Interviewer: The target is a nitrophenyl compound nitroreductase subunit ArsF family protein from Bacteroidales, possibly a single domain of it: MKKALLMLALAMGMFSCSTKSTETQTDQAQVAENVKDHVELVYFHGKQRCITCRAIEKYSQEVVDSLVTSGVPADELTFNVVDINENEAMADSYEVIGSSLYLVKFDNGQETRDNLTEFGFGYAKNKPDVFKQGLTDKIKTALK

The starting nanobody, numbered sequentially along its chain, is: EVQLVESGGGLVQAGGSLRLSCVASGINLDDSAIAWYRQPPGNERDWVATIAPSVQLYADSVKGRFTVSRDNAKNTLYLQMNSLEPEDTATYYCWDDGYDIWGQGTLVTVSS

Predicted starting complex, target first:
Amino acid sequence: MKKALLMLALAMGMFSCSTKSTETQTDQAQVAENVKDHVELVYFHGKQRCITCRAIEKYSQEVVDSLVTSGVPADELTFNVVDINENEAMADSYEVIGSSLYLVKFDNGQETRDNLTEFGFGYAKNKPDVFKQGLTDKIKTALK
Amino acid sequence: EVQLVESGGGLVQAGGSLRLSCVASGINLDDSAIAWYRQPPGNERDWVATIAPSVQLYADSVKGRFTVSRDNAKNTLYLQMNSLEPEDTATYYCWDDGYDIWGQGTLVTVSS
Repeated sequence: MKKALLMLALAMGMFSCSTKSTETQTDQAQVAENVKDHVELVYFHGKQRCITCRAIEKYSQEVVDSLVTSGVPADELTFNVVDINENEAMADSYEVIGSSLYLVKFDNGQETRDNLTEFGFGYAKNKPDVFKQGLTDKIKTALK
Repeated sequence: EVQLVESGGGLVQAGGSLRLSCVASGINLDDSAIAWYRQPPGNERDWVATIAPSVQLYADSVKGRFTVSRDNAKNTLYLQMNSLEPEDTATYYCWDDGYDIWGQGTLVTVSS
């Protein structure tokens, strides 16, 4: 959360003066892009919350909290919960229309999205320990 | 009241096909998230597929071989199973994620 907010503030080009936006914004965008390595776990949901949907959200939060407590810096790993109906632009960018789980890696200015939705539906409700261990392993791999 | 009833299970040879049905009562399928699970002999229930408004999701082990669909006029879900393998032998259940109800199950046996 903190690193994503900081990266967004830098990416949005919050700046002191409009008259110098041309040259300075270009340089700042490249520098911000180069220093924003991190991993985000993103869970999208709609208005109707199913039992499996709630399990995915709950156990994803538990995995992220556990990793941060065990030493992963809080600015390198965040968990974002997104209401599709309140964030249509983000939902459109991911092309989601229902409950979806994504592991997103920002590495040297490059964004990659790993769709874990089927993994979440397959394990989170029925085999939560398998879900949590598998998600932990996937996040650790993305953090390397 | 709210009820799910599976049917269509049976014995089939490896490489064969089978279609399972799940008839829903008291549930509007257009608004429901319903999943197929299977329980292999001596094992726990494993997720197979989910159908919900605008999404169809599959376990990796069945992707490309199984297709989930619905017929709203009959209030029925289907699981089309193609290229069956002995590892697909299980009791298959449908489950409504909103009401947290299960059907009674239908046994599929795939012989080598």

Designer: All the structures and binding changes here are computational predictions, not experimental observations.

Interviewer: What happens with Val55Phe and Tyr58Leu, both in the binder's CDR2?

Designer: Predicted affinity is much higher, and the pair becomes the reference. Val55 only grazes target Ile97, whereas Phe55 lies against target Thr117, Glu118 and Phe121, a helical patch that plausibly suits a broad ring. Leu58 loses the backbone hydrogen bond to target Glu118. The binder also shifts, with framework Tyr37 gaining hydrogen bonds and salt bridges to target Lys127 and Glu118 breaking, so neither replacement can take sole credit.

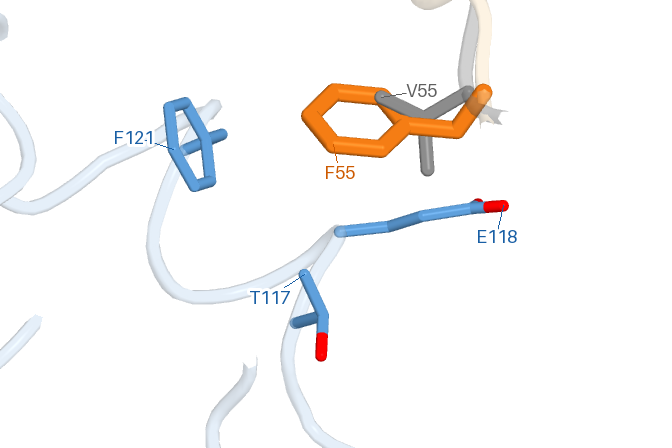
Val55Phe near target Thr117, Glu118 and Phe121, with the old side chain gray, the new one orange and target residues blue. Only one of the repeated predictions is pictured each time, with dashes for its possible hydrogen bonds; the text goes by what most predictions agree on, which may be fewer bonds.

Interviewer: And Phe55Arg with Leu57Ile, in the same loop?

Designer: They give far lower predicted affinity, with no reliable placement of the binder. Both original residues rest on target Glu118 and Phe121. Trading a ring for a charged chain may spoil that packing, as may isoleucine's different branching.

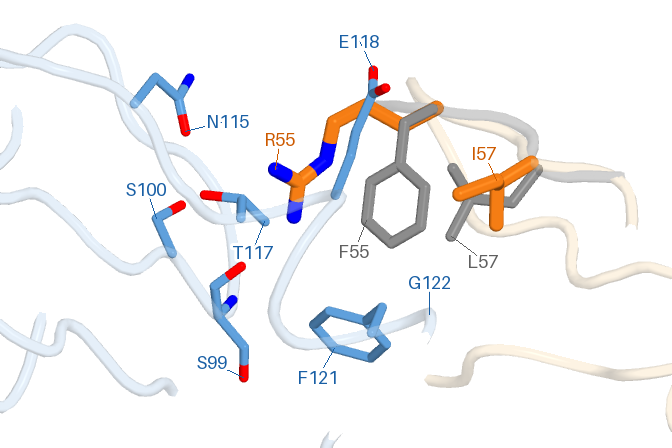
Phe55Arg and Leu57Ile overlaid on the reference pose, near target Thr117, Glu118 and Phe121.

Interviewer: What about Ser32Thr in CDR1, together with Phe55Leu?

Designer: Predicted affinity is lower, so we keep the reference. Thr32 adds just a faint contact with target Gln48. Leu55 still reaches target Phe121 but no longer Thr117 or Glu118, and binder Tyr37 loses its hydrogen bond to target Lys125. Leucine probably covers too little surface, though the pairing leaves that uncertain.

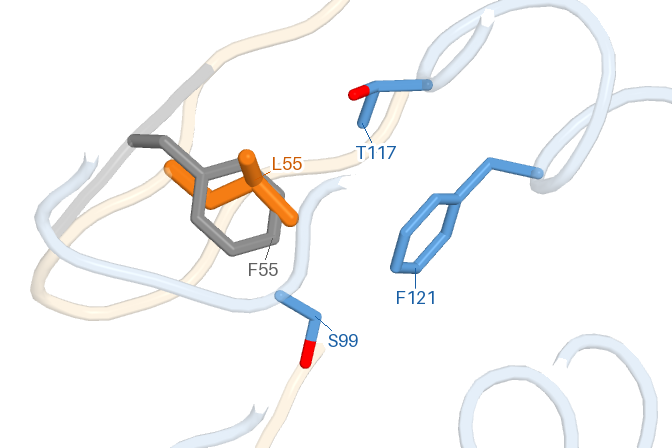
Phe55Leu beside target Ser99, Thr117 and Phe121.

Interviewer: How does Gly98Ser in CDR3 fare?

Designer: It leaves predicted affinity about the same and is not kept. The glycine brushes target Gln48 and Cys50, while serine hydrogen-bonds to Gln48. That bond may do little more than substitute for one with water.

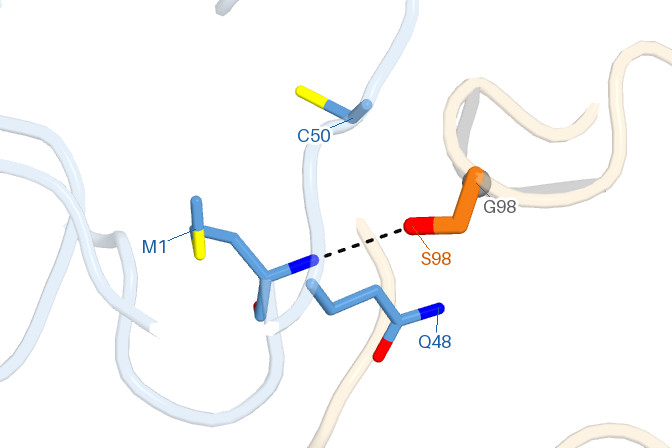
Gly98Ser near target Gln48 and Cys50.

Interviewer: And next door, Asp97Gly?

Designer: Predicted affinity is much lower, and no dependable pose emerges. Binder Asp97 sits against target Cys50 and Thr52, hydrogen-bonding to the backbone of Ile51 and Thr52 and to the Thr52 side chain. A carboxylate suits the exposed backbone NH groups at the start of a helix, so glycine likely removes an anchor.

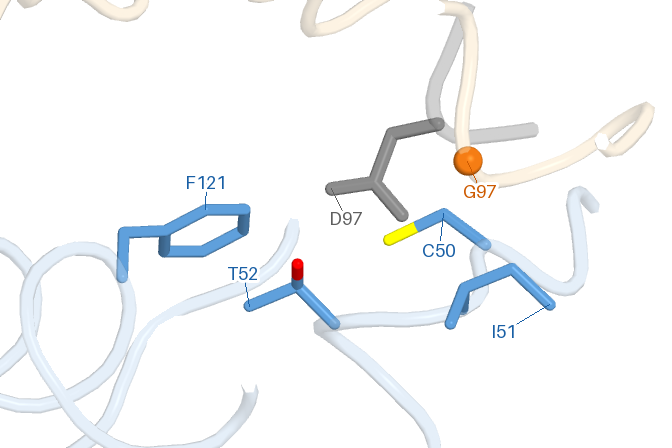
Asp97Gly overlaid on the reference pose, near target Cys50, Ile51 and Thr52.

Interviewer: What do Trp95Glu and Asp100Phe do, also in CDR3?

Designer: With both, predicted affinity is far lower and the binding position is uncertain. Binder Trp95 lies against target Ile51 and Lys125, and binder Asp100 also contacts Ile51. Glutamate cannot supply tryptophan's broad nonpolar face, and phenylalanine may be too bulky at 100. Either could be responsible.

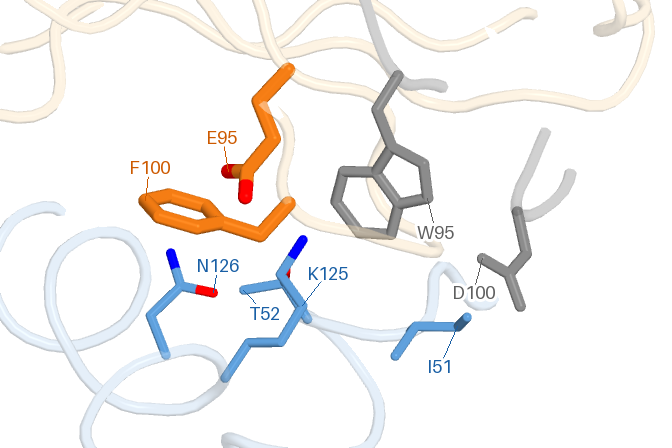
Trp95Glu and Asp100Phe near target Ile51, Lys125 and Asn126.

Interviewer: What comes of Ala52Phe in CDR2?

Designer: Much higher predicted affinity, and it joins the reference. Alanine has no lasting contact, but the new ring meets target Phe121, probably filling unused space with aromatic packing. The binder moves again. Its Tyr37 gives up the hydrogen bonds, while its Arg45 regains a backbone hydrogen bond to target Asn126 and its Asp46 a salt bridge to target Lys127.

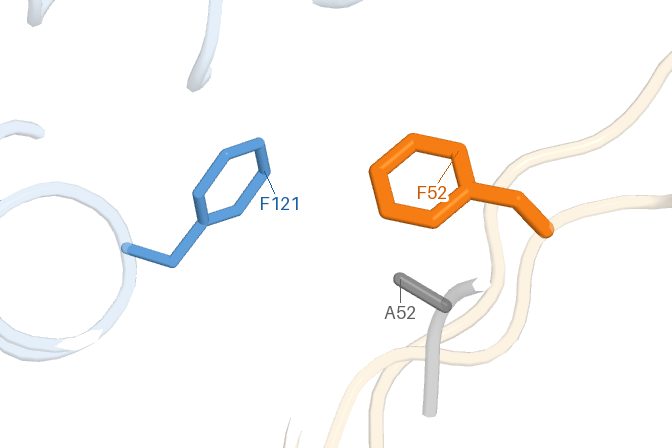
Ala52Phe beside target Phe121.

Interviewer: How about Asp97Leu in CDR3?

Designer: Predicted affinity is again far lower, without a credible pose. Leucine is near aspartate in size, but its side chain cannot accept hydrogen bonds from target Ile51 and Thr52. Taken with the glycine result, this suggests the site needs polar partners and filling the space is not enough.

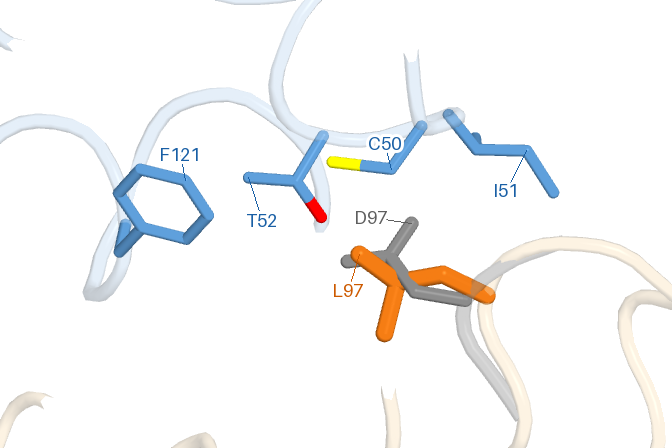
Asp97Leu overlaid on the reference pose, near target Cys50, Ile51 and Thr52.

Interviewer: And Thr50Val with Phe55Pro, in CDR2?

Designer: The pair has much lower predicted affinity and no settled placement. Binder Thr50 only skims target Phe121, while Phe55 in the current pose rests on target Ile97 and Gly98. Proline removes that ring and constrains the loop, a plausible cause, although losing threonine's hydroxyl could also matter.

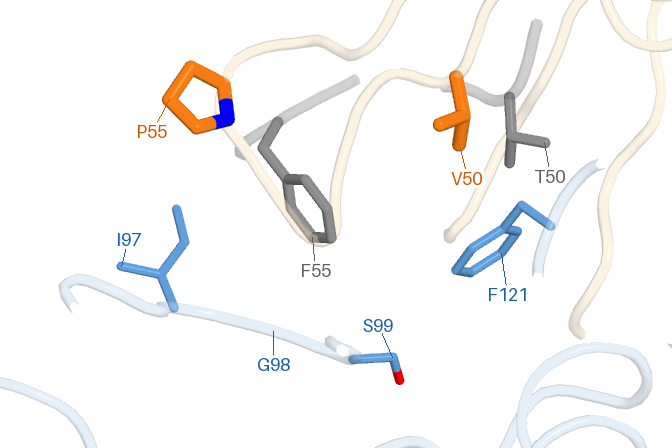
Phe55Pro and Thr50Val near target Ile97, Gly98 and Phe121.

Interviewer: What about Asp31Glu in CDR1 with Asp100Tyr in CDR3?

Designer: Predicted affinity is far lower, and the complex cannot be placed reliably. Binder Asp31 has only a marginal contact with target Gln48, whereas Asp100 sits against target Ile51. I suspect the large ring at 100, but neither aromatic replacement there is tested alone.

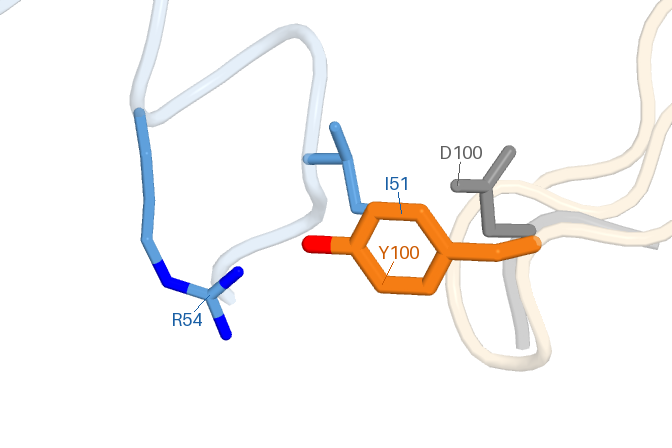
Asp100Tyr overlaid on the reference pose, near target Ile51 and Arg54.

Interviewer: What is the result of Asp31Thr with Leu58His in CDR2?

Designer: Predicted affinity is essentially unchanged, so the reference stands. Faint contacts become backbone hydrogen bonds, from binder Thr31 to target Gln48 and from binder His58 to target Glu118. Such bonds need no particular side chain, and here they appear to add little.

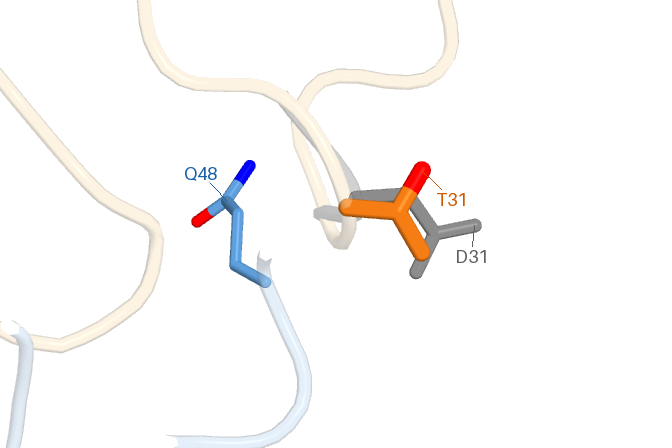
Asp31Thr beside target Gln48.

Interviewer: And Leu57Tyr with Leu58Tyr?

Designer: Predicted affinity is higher, and both enter the reference. Tyr57 retains leucine's packing against target Thr117, Glu118 and Phe121 and adds a hydrogen bond to the backbone of target Ser99. Tyr58, the starting residue, restores the backbone bond to target Glu118. Since His58 makes that bond without evident benefit, Tyr57's combination of ring and hydroxyl is the likelier contributor, though it is not isolated.

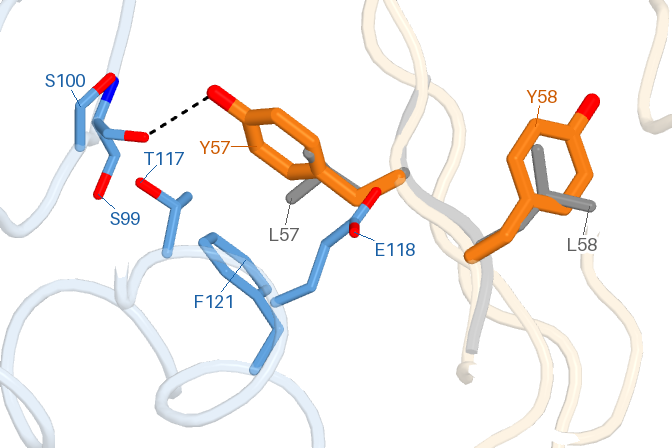
Leu57Tyr and Leu58Tyr near target Ser99, Thr117, Glu118 and Phe121.

Interviewer: What does Pro53Met do in that loop?

Designer: It makes predicted affinity much lower. Proline has no stable contact and methionine reaches target Gln48, but other contacts rearrange. Binder Trp95 leaves target Ile51, Asp97 leaves target Cys50, and Arg45 loses its bond to target Asn126. Proline may hold CDR2 in a shape that lets the rest fit.

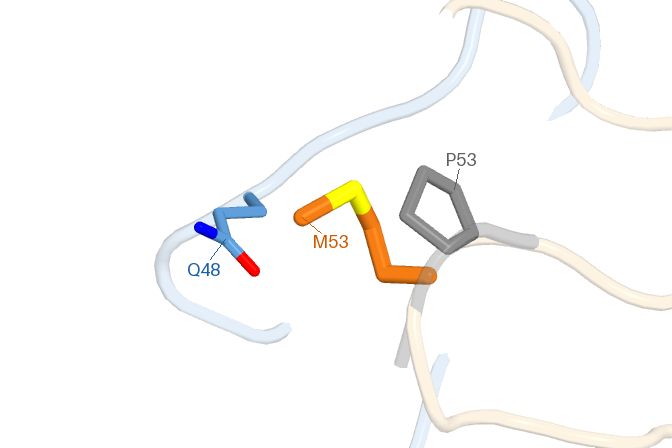
Pro53Met beside target Gln48.

Interviewer: And Leu29Ile in CDR1?

Designer: There is no real change in predicted affinity, and leucine stays. Neither residue makes a persistent target contact, so a similar nonpolar side chain presumably serves equally well.

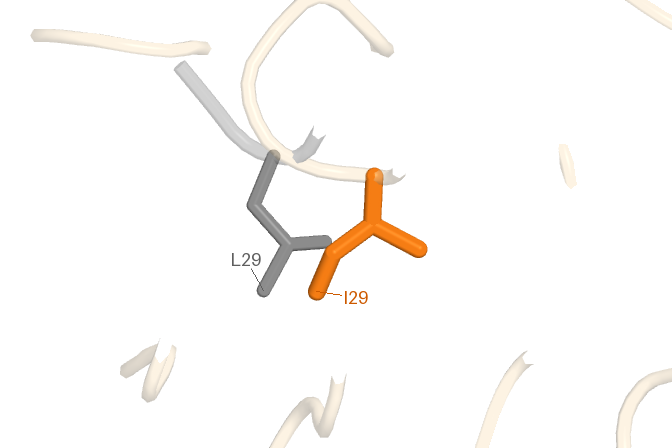
Leu29Ile, with no target residue close enough to be drawn.

Interviewer: How does Asp100Glu in CDR3 turn out?

Designer: Predicted affinity is far lower, despite the conserved charge. Glutamate still touches target Ile51, and binder Asp97 gains packing there. However, Asp97 loses its backbone-to-backbone hydrogen bond with Ile51, and binder Trp95 loses contact with it. One extra methylene seems enough to disturb the loop's fit.

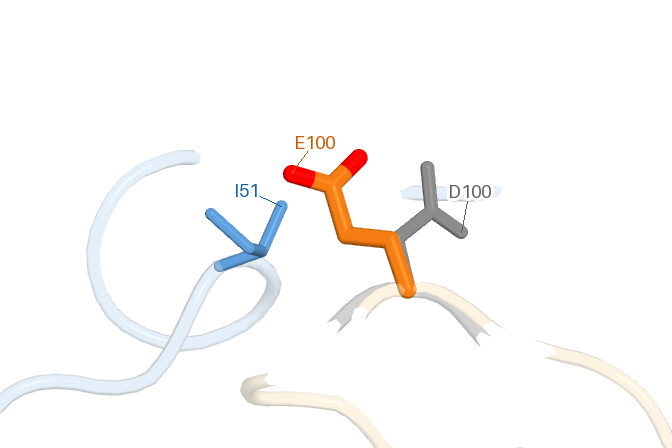
Asp100Glu beside target Ile51.

Interviewer: What about Ser54Arg in CDR2 with Tyr99Lys in CDR3?

Designer: These give higher predicted affinity and are carried forward. The contacts do not explain why: binder position 54 only grazes target Ile97 before and after, and position 99 has no steady partner either way. Both add positive charge, so a longer-range electrostatic effect is possible but speculative.

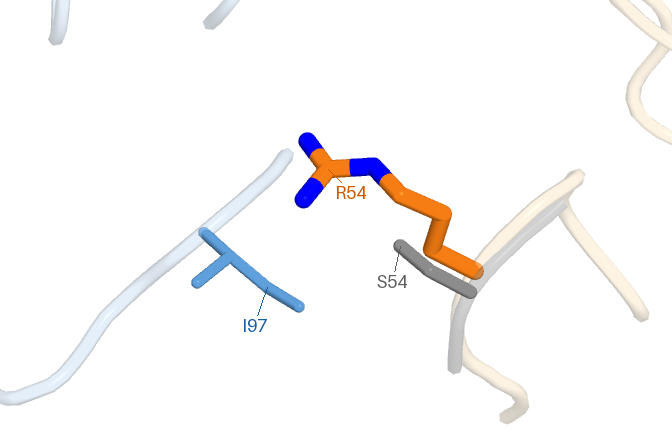
Ser54Arg near target Ile97.

Interviewer: And Pro53Gly with Tyr57Asp, in CDR2?

Designer: Predicted affinity is much lower, with no trustworthy pose. Binder Pro53 hardly contacts target Gln48, but glycine may loosen the loop. Aspartate removes the ring that spans target Ser99 and the Phe121 patch, and puts negative charge near target Glu118. Both replacements could contribute.

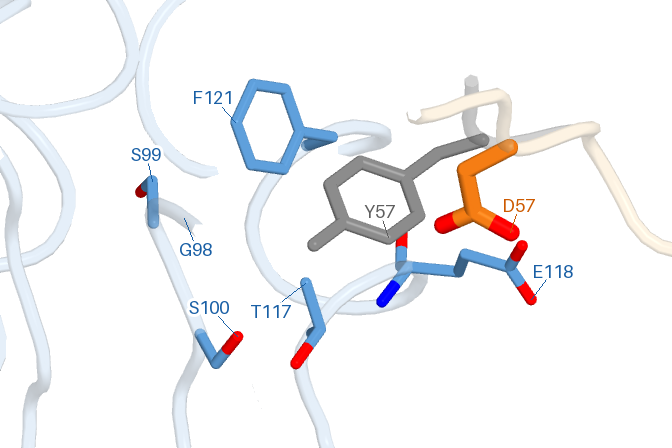
Tyr57Asp overlaid on the reference pose, near target Ser99, Thr117, Glu118 and Phe121.

Interviewer: What happens with Gly98Tyr and Asp100Asn in CDR3?

Designer: Predicted affinity holds about level, and the pair is not adopted. Where glycine only brushes target Ile51, Tyr98 lies against target Gln48, Arg49 and Cys50. Meanwhile binder Asp31 loses a backbone bond to Gln48 and Phe52 loses contact with target Cys53, perhaps offsetting that gain. Asn100 keeps the Ile51 contact, hinting that size matters more than charge there.

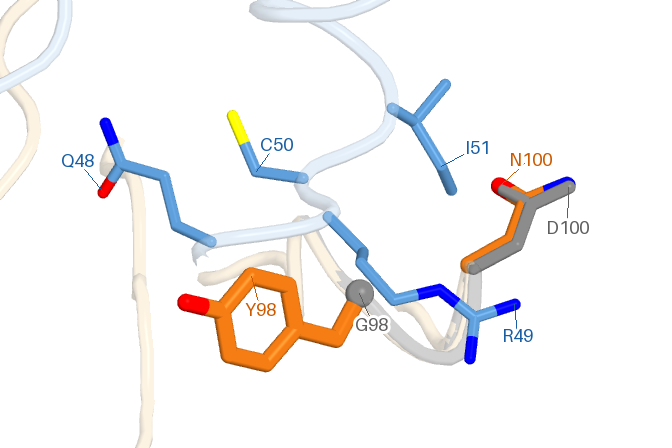
Gly98Tyr and Asp100Asn near target Gln48, Arg49, Cys50 and Ile51.

Interviewer: Which design is best overall?

Designer: The reference carrying Ala52Phe, Ser54Arg, Val55Phe, Leu57Tyr and Tyr99Lys, with position 58 back to tyrosine. It has a confidently modelled interface and much higher predicted affinity than the start: EVQLVESGGGLVQAGGSLRLSCVASGINLDDSAIAWYRQPPGNERDWVATIFPRFQYYADSVKGRFTVSRDNAKNTLYLQMNSLEPEDTATYYCWDDGKDIWGQGTLVTVSS

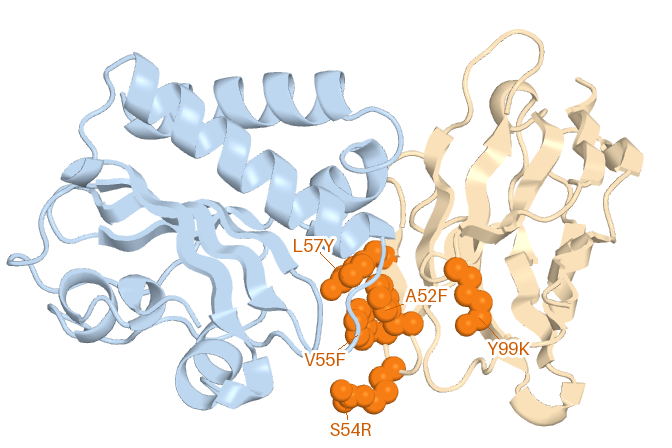
The whole final complex, with the target pale blue, the binder pale orange and side chains that differ from the start as orange spheres.

Interviewer: So what does this target want from a binder?

Designer: The predictions favor aromatic side chains in CDR2. Binder Phe52 bridges target Phe121 and the region around Cys50 and Cys53, Phe55 covers target Ile97 and Gly98, and Tyr57 lies along the Phe121 helix while bonding to target Ser99. In CDR3 they favor Asp97 as a hydrogen-bond acceptor at target Ile51 and Thr52, with Trp95 and a short polar residue at 100 against Ile51.

The framework contributes contacts too, although no trial replaces those residues. Binder Trp47 rests on the Phe121 helix, and Asp46 and Lys63 form salt bridges with target Lys127 and Glu118, respectively.

The predictions argue against removing the CDR2 rings, replacing Pro53, losing the carboxylate at 97 or lengthening the side chain at 100. Extra contacts from binder positions 31 and 98 bring no clear predicted gain.